Design review of a minibinder against an Actinomycetes DUF3800 domain-containing protein

The binder covered a surface of this DUF3800 domain-containing protein where helices present a patch of aliphatic and aromatic side chains. A tyrosine, an arginine and a histidine lined one edge, and a long, proline-rich loop ran along another.

Target sequence: MDMESETSVLFNPAFCTLLLNKASANYEKKSGEALPVTFAFLILPSALHKPTREALPASTASSMWTWLTDHPILLMDFAERVRTFRPIAAAAITYGLRHAVLAGTPGAISAEKLRPQPRTLFPTQDWAACVKAAEFLGRWYGGTGADEATTLAHWGVRP

Starting binder, 87 residues: MTLAEILEFAHLIAAIKNSSDDDEDDAEFDEKMERLQRELARFERGEISPEEFVERFLRIFGIDDIDEPDLESLFDMLREYEREQRR

The predicted pose of the binder on its target:
Amino acid sequence: MDMESETSVLFNPAFCTLLLNKASANYEKKSGEALPVTFAFLILPSALHKPTREALPASTASSMWTWLTDHPILLMDFAERVRTFRPIAAAAITYGLRHAVLAGTPGAISAEKLRPQPRTLFPTQDWAACVKAAEFLGRWYGGTGADEATTLAHWGVRP
Amino acid sequence: MTLAEILEFAHLIAAIKNSSDDDEDDAEFDEKMERLQRELARFERGEISPEEFVERFLRIFGIDDIDEPDLESLFDMLREYEREQRR
């Protein structure tokens, strides 16, 4: 499900803001804090990358740091993907703030109420997988206890 | 492009546009989604164009100021579906 037409829909700001809403809600539930914007810029390209989604562990009890050490091939191009996605992530944040799907504080975003998606719609393979990955990543990032600089360093991304 | 992807994207746009509207209950929203599904079936059968489908979508949900990227994405999905059916 990585055909060009399907991936262009995944980059739409409304879909990307949905992913950030789910990640933010799960980060807040785990950490008690709003999601740092820095982490939003890491989570979005991760959730939108099929090989990364498929390699995520089944549980957040798995160490993120060990996982990163165990998946160097996934990280080879990760910093470049983060750079490529910066305009998309920025647009998603702006869209989410404009439509009250996200709320902003200095350097962080939080999830606002969003009408639930009905389960009876035909779920797209990539859409549903991206949403589940964003939720997982939110919880995972929220559980590390690490600051932004430490997390960036482990993901191989410069500020 | 599948009809499910088109419907799911339209559903997302409608949900976002109605996220701050506490006056509309879930039953009314679900009814609007059922109407939209019927219009999508008409589009699938070739009875209406992408332009007609989009107009009806906006009318069903009372959307009068849709964001340009959302409109572009919706048209792209509908037109791609049409091109695939001709082949």

The binder's first helix lay across the hydrophobic patch, its second reached the long loop, and its fourth ran beside the target's N-terminal region. All structures and effects described here are predictions from a model, with no experiment behind them. Each candidate was made from the best design so far, called the parent, and compared with it.

The first candidate swapped A to K at position 4, a first-helix site with no lasting target contact. Predicted affinity fell sharply. The binder could no longer be placed reliably on the target, which the original contacts did not explain.

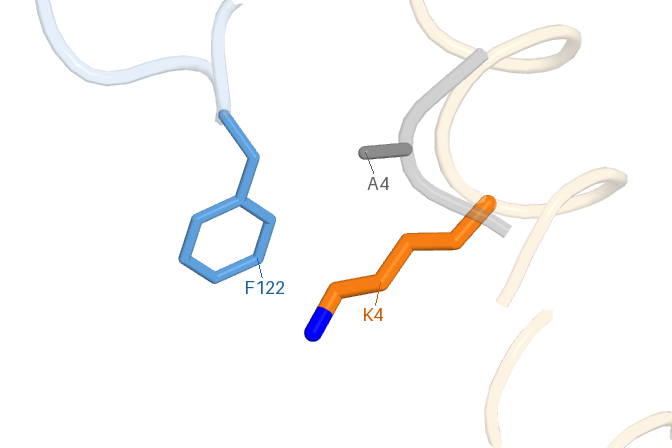
A to K at position 4 is overlaid on the parent's pose near target F122, with the old side chain gray, the new one orange and the target blue. These views use one predicted model apiece and draw its polar contacts as dashes; the description keeps to bonds found in a majority of the models.

The next candidate combined M to L at position 1, I to T at 13, Q to I at 37 and D to L at 67. Binder M1 had grazed target S5 and V9, I13 had grazed target A14 and Y95, and Q37 had no regular partner. Binder D67, in a loop, had rested on target Y95, with a salt bridge to R98 and a hydrogen bond to H99. The set was expected to hurt badly, and no dependable pose emerged. Leucine cannot make either polar bond, a plausible cause, though it was not tested alone.

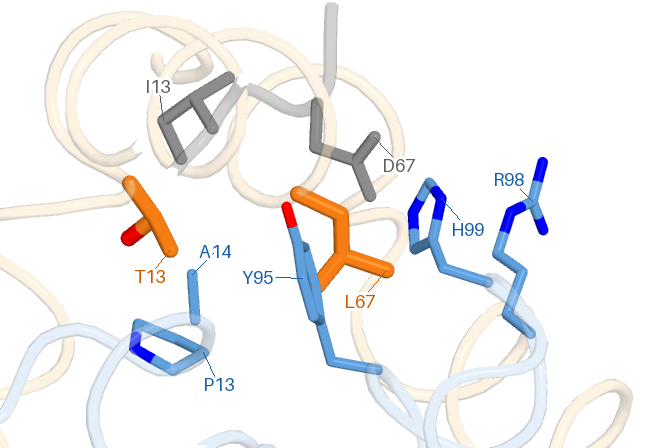
D to L at 67 and I to T at 13 are shown with target A14, Y95, R98 and H99.

Another candidate changed E to L at position 8, K to N at 17, D to W at 22 and D to F at 70. The first three had respectively met target W127, met H99 and brushed K113, while binder D70 had hydrogen-bonded to target N12 and Y95. Predicted affinity decreased greatly, and the binding arrangement became uncertain. Phenylalanine's inability to supply those hydrogen bonds may have contributed.

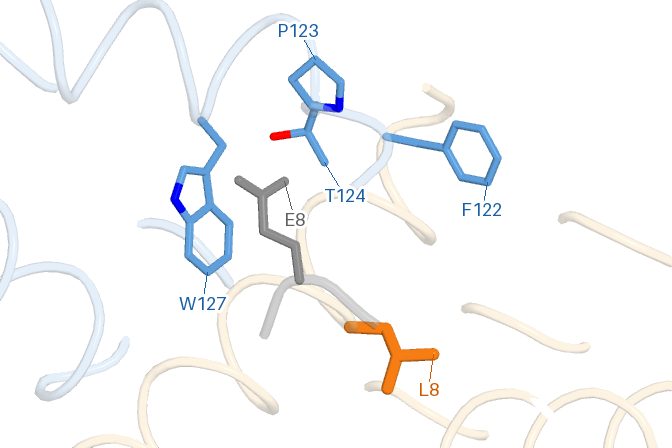
E to L at 8 is overlaid near target F122, P123, T124 and W127.

E to R at position 80 replaced a fourth-helix glutamate that had hydrogen-bonded to target S5. This was predicted to weaken binding severely. No reliable complex resulted, and one peripheral hydrogen bond hardly accounted for so large an effect.

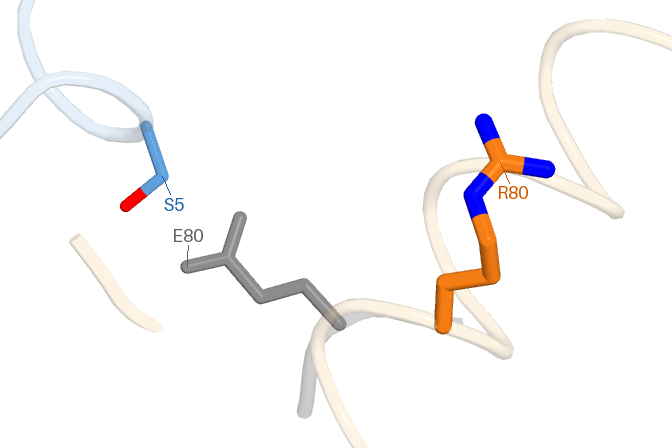
E to R at 80 is overlaid beside target S5.

D to E at position 22 lengthened a binder loop residue that had only brushed target K113. Predicted affinity was essentially unchanged, and the starting design remained the parent. The glutamate found no consistent partner, suggesting that this site contributed little.

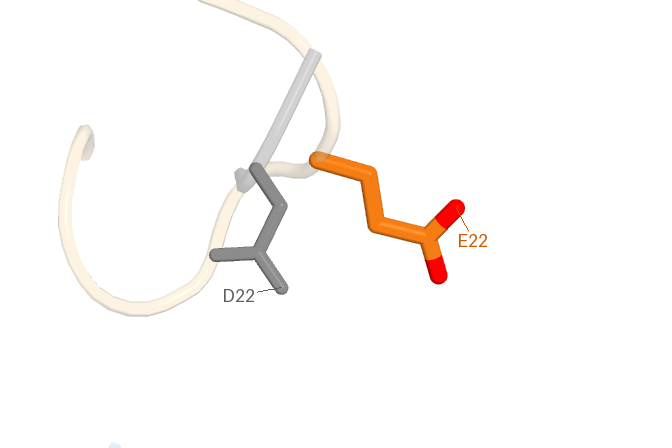
D to E at 22 is shown with no target residue close enough to draw.

Next came E to T at position 8, I to V at 16, K to L at 17 and M to L at 77. Binder I16 had nestled among target A14, Y95, H99 and V101, while positions 8, 17 and 77 had met target W127, H99 and V9, respectively. Predicted affinity fell steeply. The threonine kept target W127 and added P123, but the valine lost A14, and the leucines at 17 and 77 barely reached H99 and lost V9. Looser packing at several sites was a likely cause.

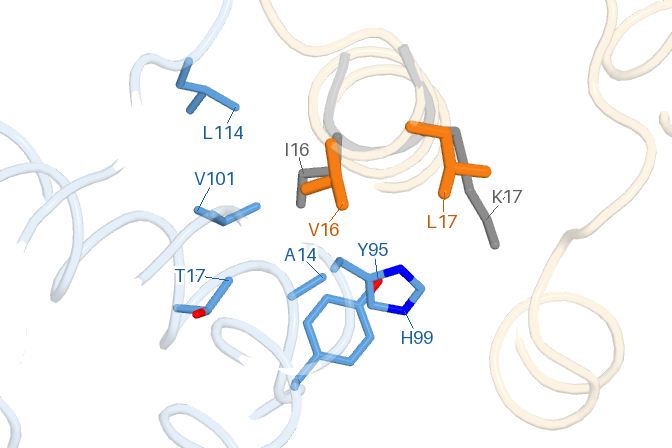
I to V at 16 and K to L at 17 appear with target A14, Y95, H99 and V101.

The following candidate joined A to K at position 4, K to Y at 17, N to T at 18 and E to R at 80. Binder A4 had lacked a partner, K17 had leaned on target H99, N18 had grazed target R115, and E80 had hydrogen-bonded to target S5. Predicted affinity rose, and this became the parent. The first three positions kept much the same contacts, the arginine lay against target S5 and E6, and binder S19 gained a hydrogen bond to the backbone of target H99. The swaps at 4 and 80 had each been very unfavorable alone, so their effect apparently depended on context. No single swap could be credited.

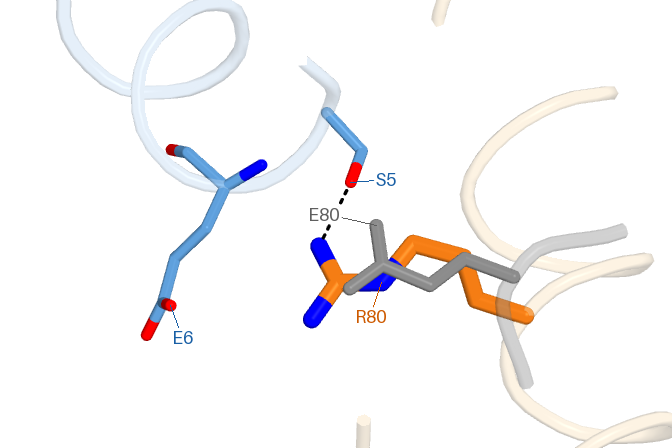
E to R at 80 is shown with target S5 and E6.

D to N at position 22 removed a charge from a residue with no stable target contact in this parent. The swap was expected to make little difference and was not kept. The asparagine only skimmed target R115, again suggesting a minor site.

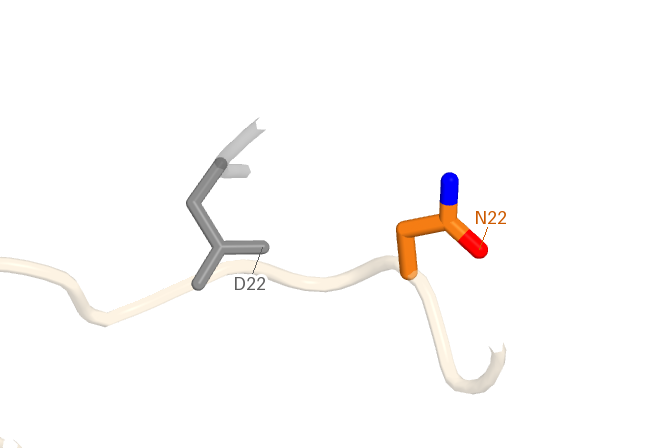
D to N at 22 is shown with no target residue in drawing range.

I to W at position 16 enlarged a side chain that had sat against target A14, Y95 and H99. A large decrease in predicted affinity followed. The tryptophan kept those neighbors, added target T17, L18, V101 and L114, and hydrogen-bonded to the A14 backbone. Elsewhere, however, binder E8 lost target F122, and binder S19 lost its bond to target H99. The bulky ring may have gained its contacts by disturbing the seating of the helix.

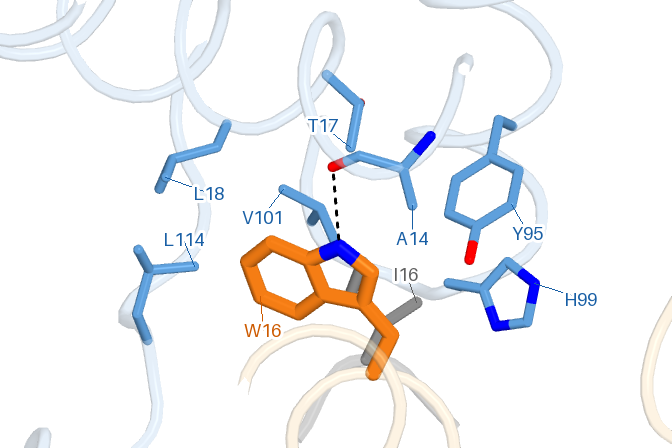
I to W at 16 appears among target A14, T17, L18, Y95, H99, V101 and L114.

A further candidate carried L to Q at position 12, Y to M at 17, D to E at 67 and P to D at 69. Binder L12 had lain against target A14, F15, L18, Q117 and W127. The tyrosine had met target H99, the aspartate had bonded to R98 and H99, and the proline had grazed N12. Together the swaps were predicted to weaken binding greatly, and they left no trustworthy pose. Placing a polar amide on the hydrophobic patch was one probable cost.

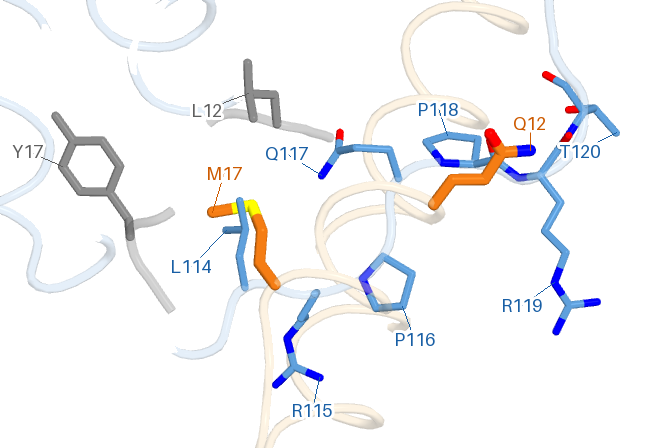
Y to M at 17 and L to Q at 12 are overlaid near target L114 through T120.

A to V at position 15 was tried with Y to L at 17, E to A at 24 and R to H at 80. Binder A15 and E24 had lightly touched the target loop around R115, Y17 had met target H99, and R80 had met target S5 and E6. Predicted affinity decreased. The valine reached target R115, the leucine kept H99, and binder E8 gained a bond to the backbone of target T124. However, the new histidine had no lasting partner, and binder H11 and S19 lost hydrogen bonds to target Q117 and H99. These losses may have outweighed the gains.

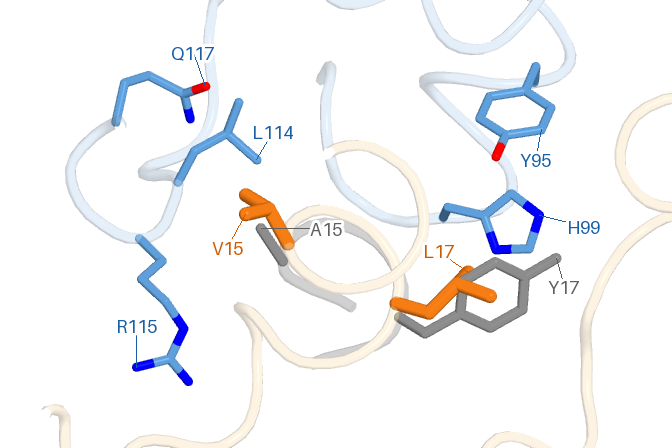
A to V at 15 and Y to L at 17 appear with target H99, L114, R115 and Q117.

E to Q at position 8 neutralized a first-helix residue that had rested on target F122. It was predicted to strengthen binding and was carried forward. The glutamine lay against target L121 and W127 instead. An amide is cheaper to shield from water than a similarly sized carboxylate, which probably suited these nonpolar neighbors.

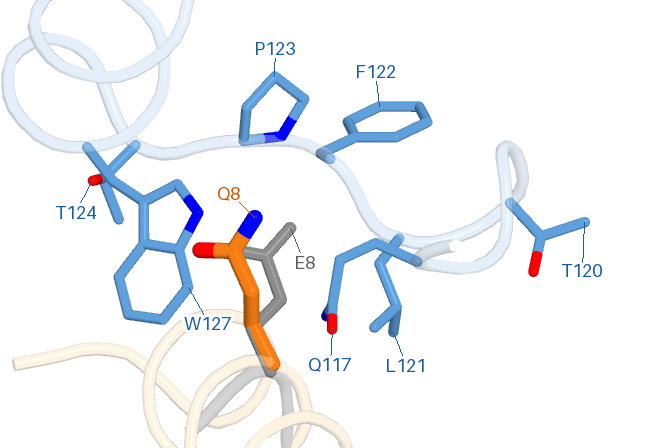
E to Q at 8 is shown with target Q117, L121, F122 and W127.

The new parent received F to L at position 9, L to R at 12, I to V at 13 and S to K at 73. Binder F9 had covered target V9, N12 and W127, and binder L12 had covered target A14, F15, L18 and W127. The isoleucine had skimmed target A14 and Y95, and the serine had hydrogen-bonded to N12. Predicted affinity fell a long way, with no credible placement of the binder. Burying arginine in the hydrophobic patch was a likely problem, though inseparable from the other swaps.

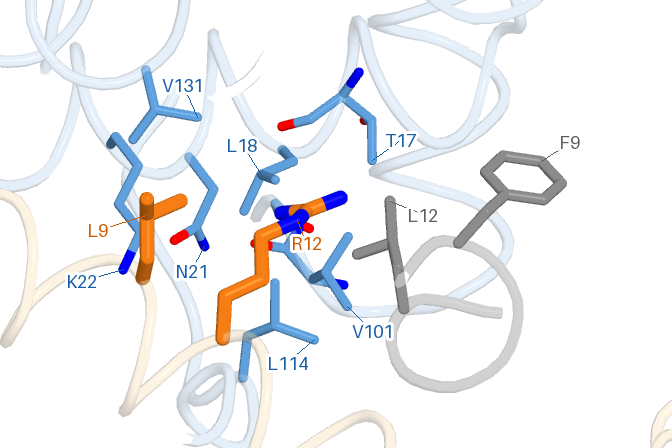
L to R at 12 and F to L at 9 are overlaid near target T17, L18, V101 and L114.

Another set comprised S to M at position 19, F to D at 29, D to Q at 67 and D to Y at 70. Binder S19 had brushed target K113, and F29 had leaned on target R115. Binder D67 had bonded to target R98 and H99, and D70 to target Y95. This set was expected to hurt severely, and the pose was unresolved. Removing the charge that paired with target R98 could have been part of the reason.

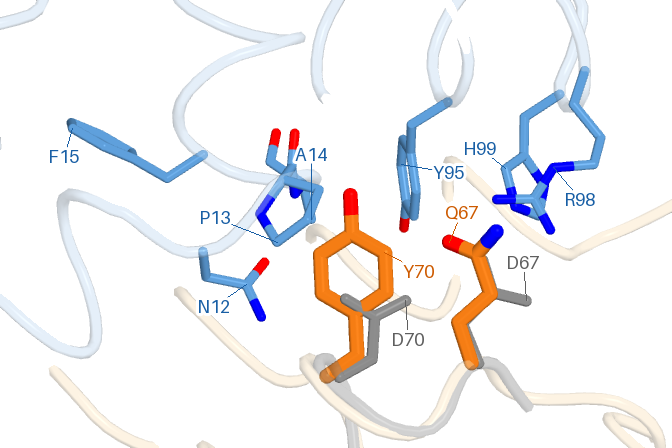
D to Y at 70 and D to Q at 67 are overlaid near target N12, Y95, R98 and H99.

E to L at position 5 came with Q to M at 8, H to D at 11 and F to Y at 29. Binder E5 had touched target T124, Q8 had met target L121 and W127, and F29 had met target R115. Binder H11 had hydrogen-bonded to target Q117 and rested on P118. Predicted affinity decreased sharply, and the binder shifted. The leucine had no steady partner, the methionine kept only target W127, and the aspartate kept only P118, although the tyrosine added P116. A poorer grip on the target loop may have allowed the movement.

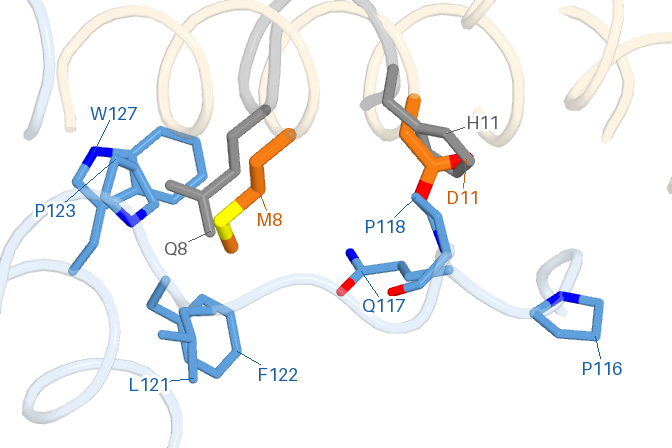
H to D at 11 and Q to M at 8 appear with target Q117, P118, L121 and W127.

The next combination was E to M at position 5, H to Y at 11, E to L at 24 and D to E at 67. Binder E5 had touched target T124, H11 had held target Q117 and P118, E24 had been unengaged, and D67 had bonded to target R98 and H99. It was expected to help, and all four swaps passed into the parent. The methionine spanned target V9, T124 and W127. The tyrosine lay along target P116, Q117, P118 and L121, hydrogen-bonding to the backbone of R115 and Q117. Binder L24 and T18 bonded through their own backbones to target R115, Q8 gained a bond to target Q117, and E67 kept its polar partners while touching target Y95. Broader packing and a better-held loop plausibly explained the gain, although no swap was isolated.

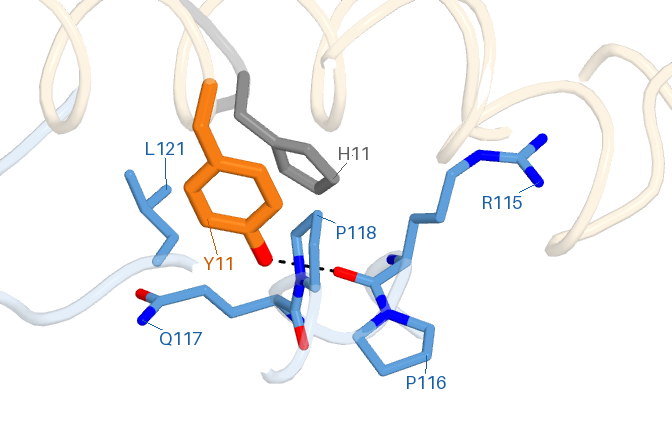
H to Y at 11 is shown with target R115, P116, Q117, P118 and L121.

L to Y at position 12 was combined with A to L at 15, I to N at 16 and R to N at 80. Binder L12 had covered target A14, F15, L18 and W127, and I16 had met target A14, Y95 and H99. The alanine had grazed target L114 and R115, and the arginine had grazed target E4, S5 and S8. Predicted affinity fell. Both asparagines made hydrogen bonds and the leucine pressed against the target loop, but the tyrosine lost target A14. Binder M5 also lost target V9, while binder Q8 and Y11 lost bonds to target Q117 and R115, respectively. Added bulk and polarity may have unsettled the first helix.

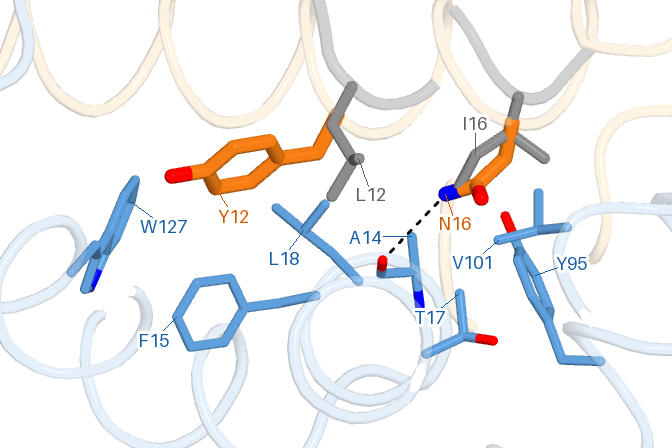
I to N at 16 and L to Y at 12 appear with target A14, F15, L18, Y95 and W127.

A to V at position 15 was also tried with Y to W at 17, P to I at 69 and D to E at 70. Binder A15 had skimmed target L114 and R115, Y17 had met target H99, P69 had brushed target N12, and D70 had hydrogen-bonded to target Y95. The candidate was predicted to weaken binding greatly. Local contacts held or grew, with the isoleucine reaching target P13 and binder D65 pairing with target R98. Farther away, binder M5 lost target V9 and W127, and binder Q8 lost its bond to target Q117, losses that perhaps mattered more.

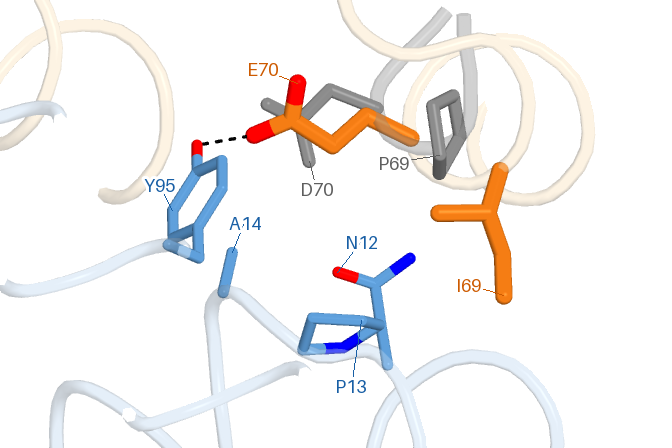
D to E at 70 and P to I at 69 appear with target N12, P13, A14 and Y95.

The best design overall carried K4, M5, Q8, Y11, Y17, T18, L24, E67 and R80. Its predicted affinity was far above that of the start, and its interface was modelled with confidence.

Final sequence: MTLKMILQFAYLIAAIYTSSDDDLDDAEFDEKMERLQRELARFERGEISPEEFVERFLRIFGIDDIEEPDLESLFDMLRRYEREQRR

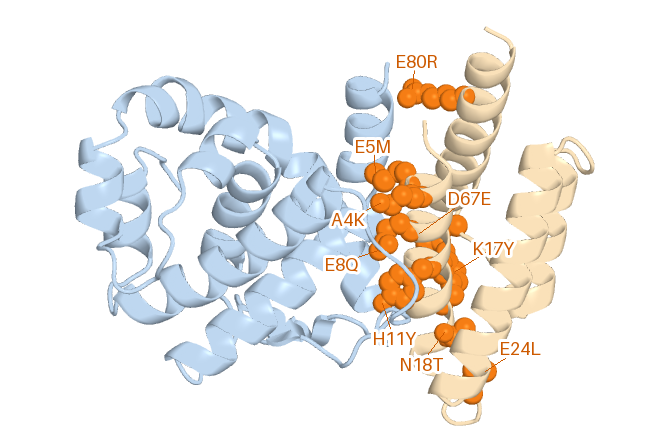
The final complex is shown with the target pale blue, the binder pale orange and the changed side chains as orange spheres.

The predictions favored a hydrophobic face on the binder's first helix, with F9 against target V9 and N12, L12 on target A14, F15, L18 and W127, and I16 beside target Y95 and H99. Neutral glutamine at binder position 8 was the only swap expected to help when tested alone. As part of a group, the predictions also favored flexible methionine at 5 near target W127, and tyrosine at 11, which could both cover the proline-rich loop and bond to its backbone.

Around that core, the favored design kept polar partners: an acid at binder position 67 for target R98 and H99, aspartate at 70 for target Y95, serine at 73 for target N12, and aspartate at 26 for target R115. Conservative swaps at binder position 22 made little predicted difference. The predictions disfavored tryptophan at 16 and, on evidence from combined swaps only, polar or charged residues at 12, asparagine at 16, and removal of the acids at 67 and 70. They also repeatedly disfavored candidates that gained local contacts while losing others along the first helix.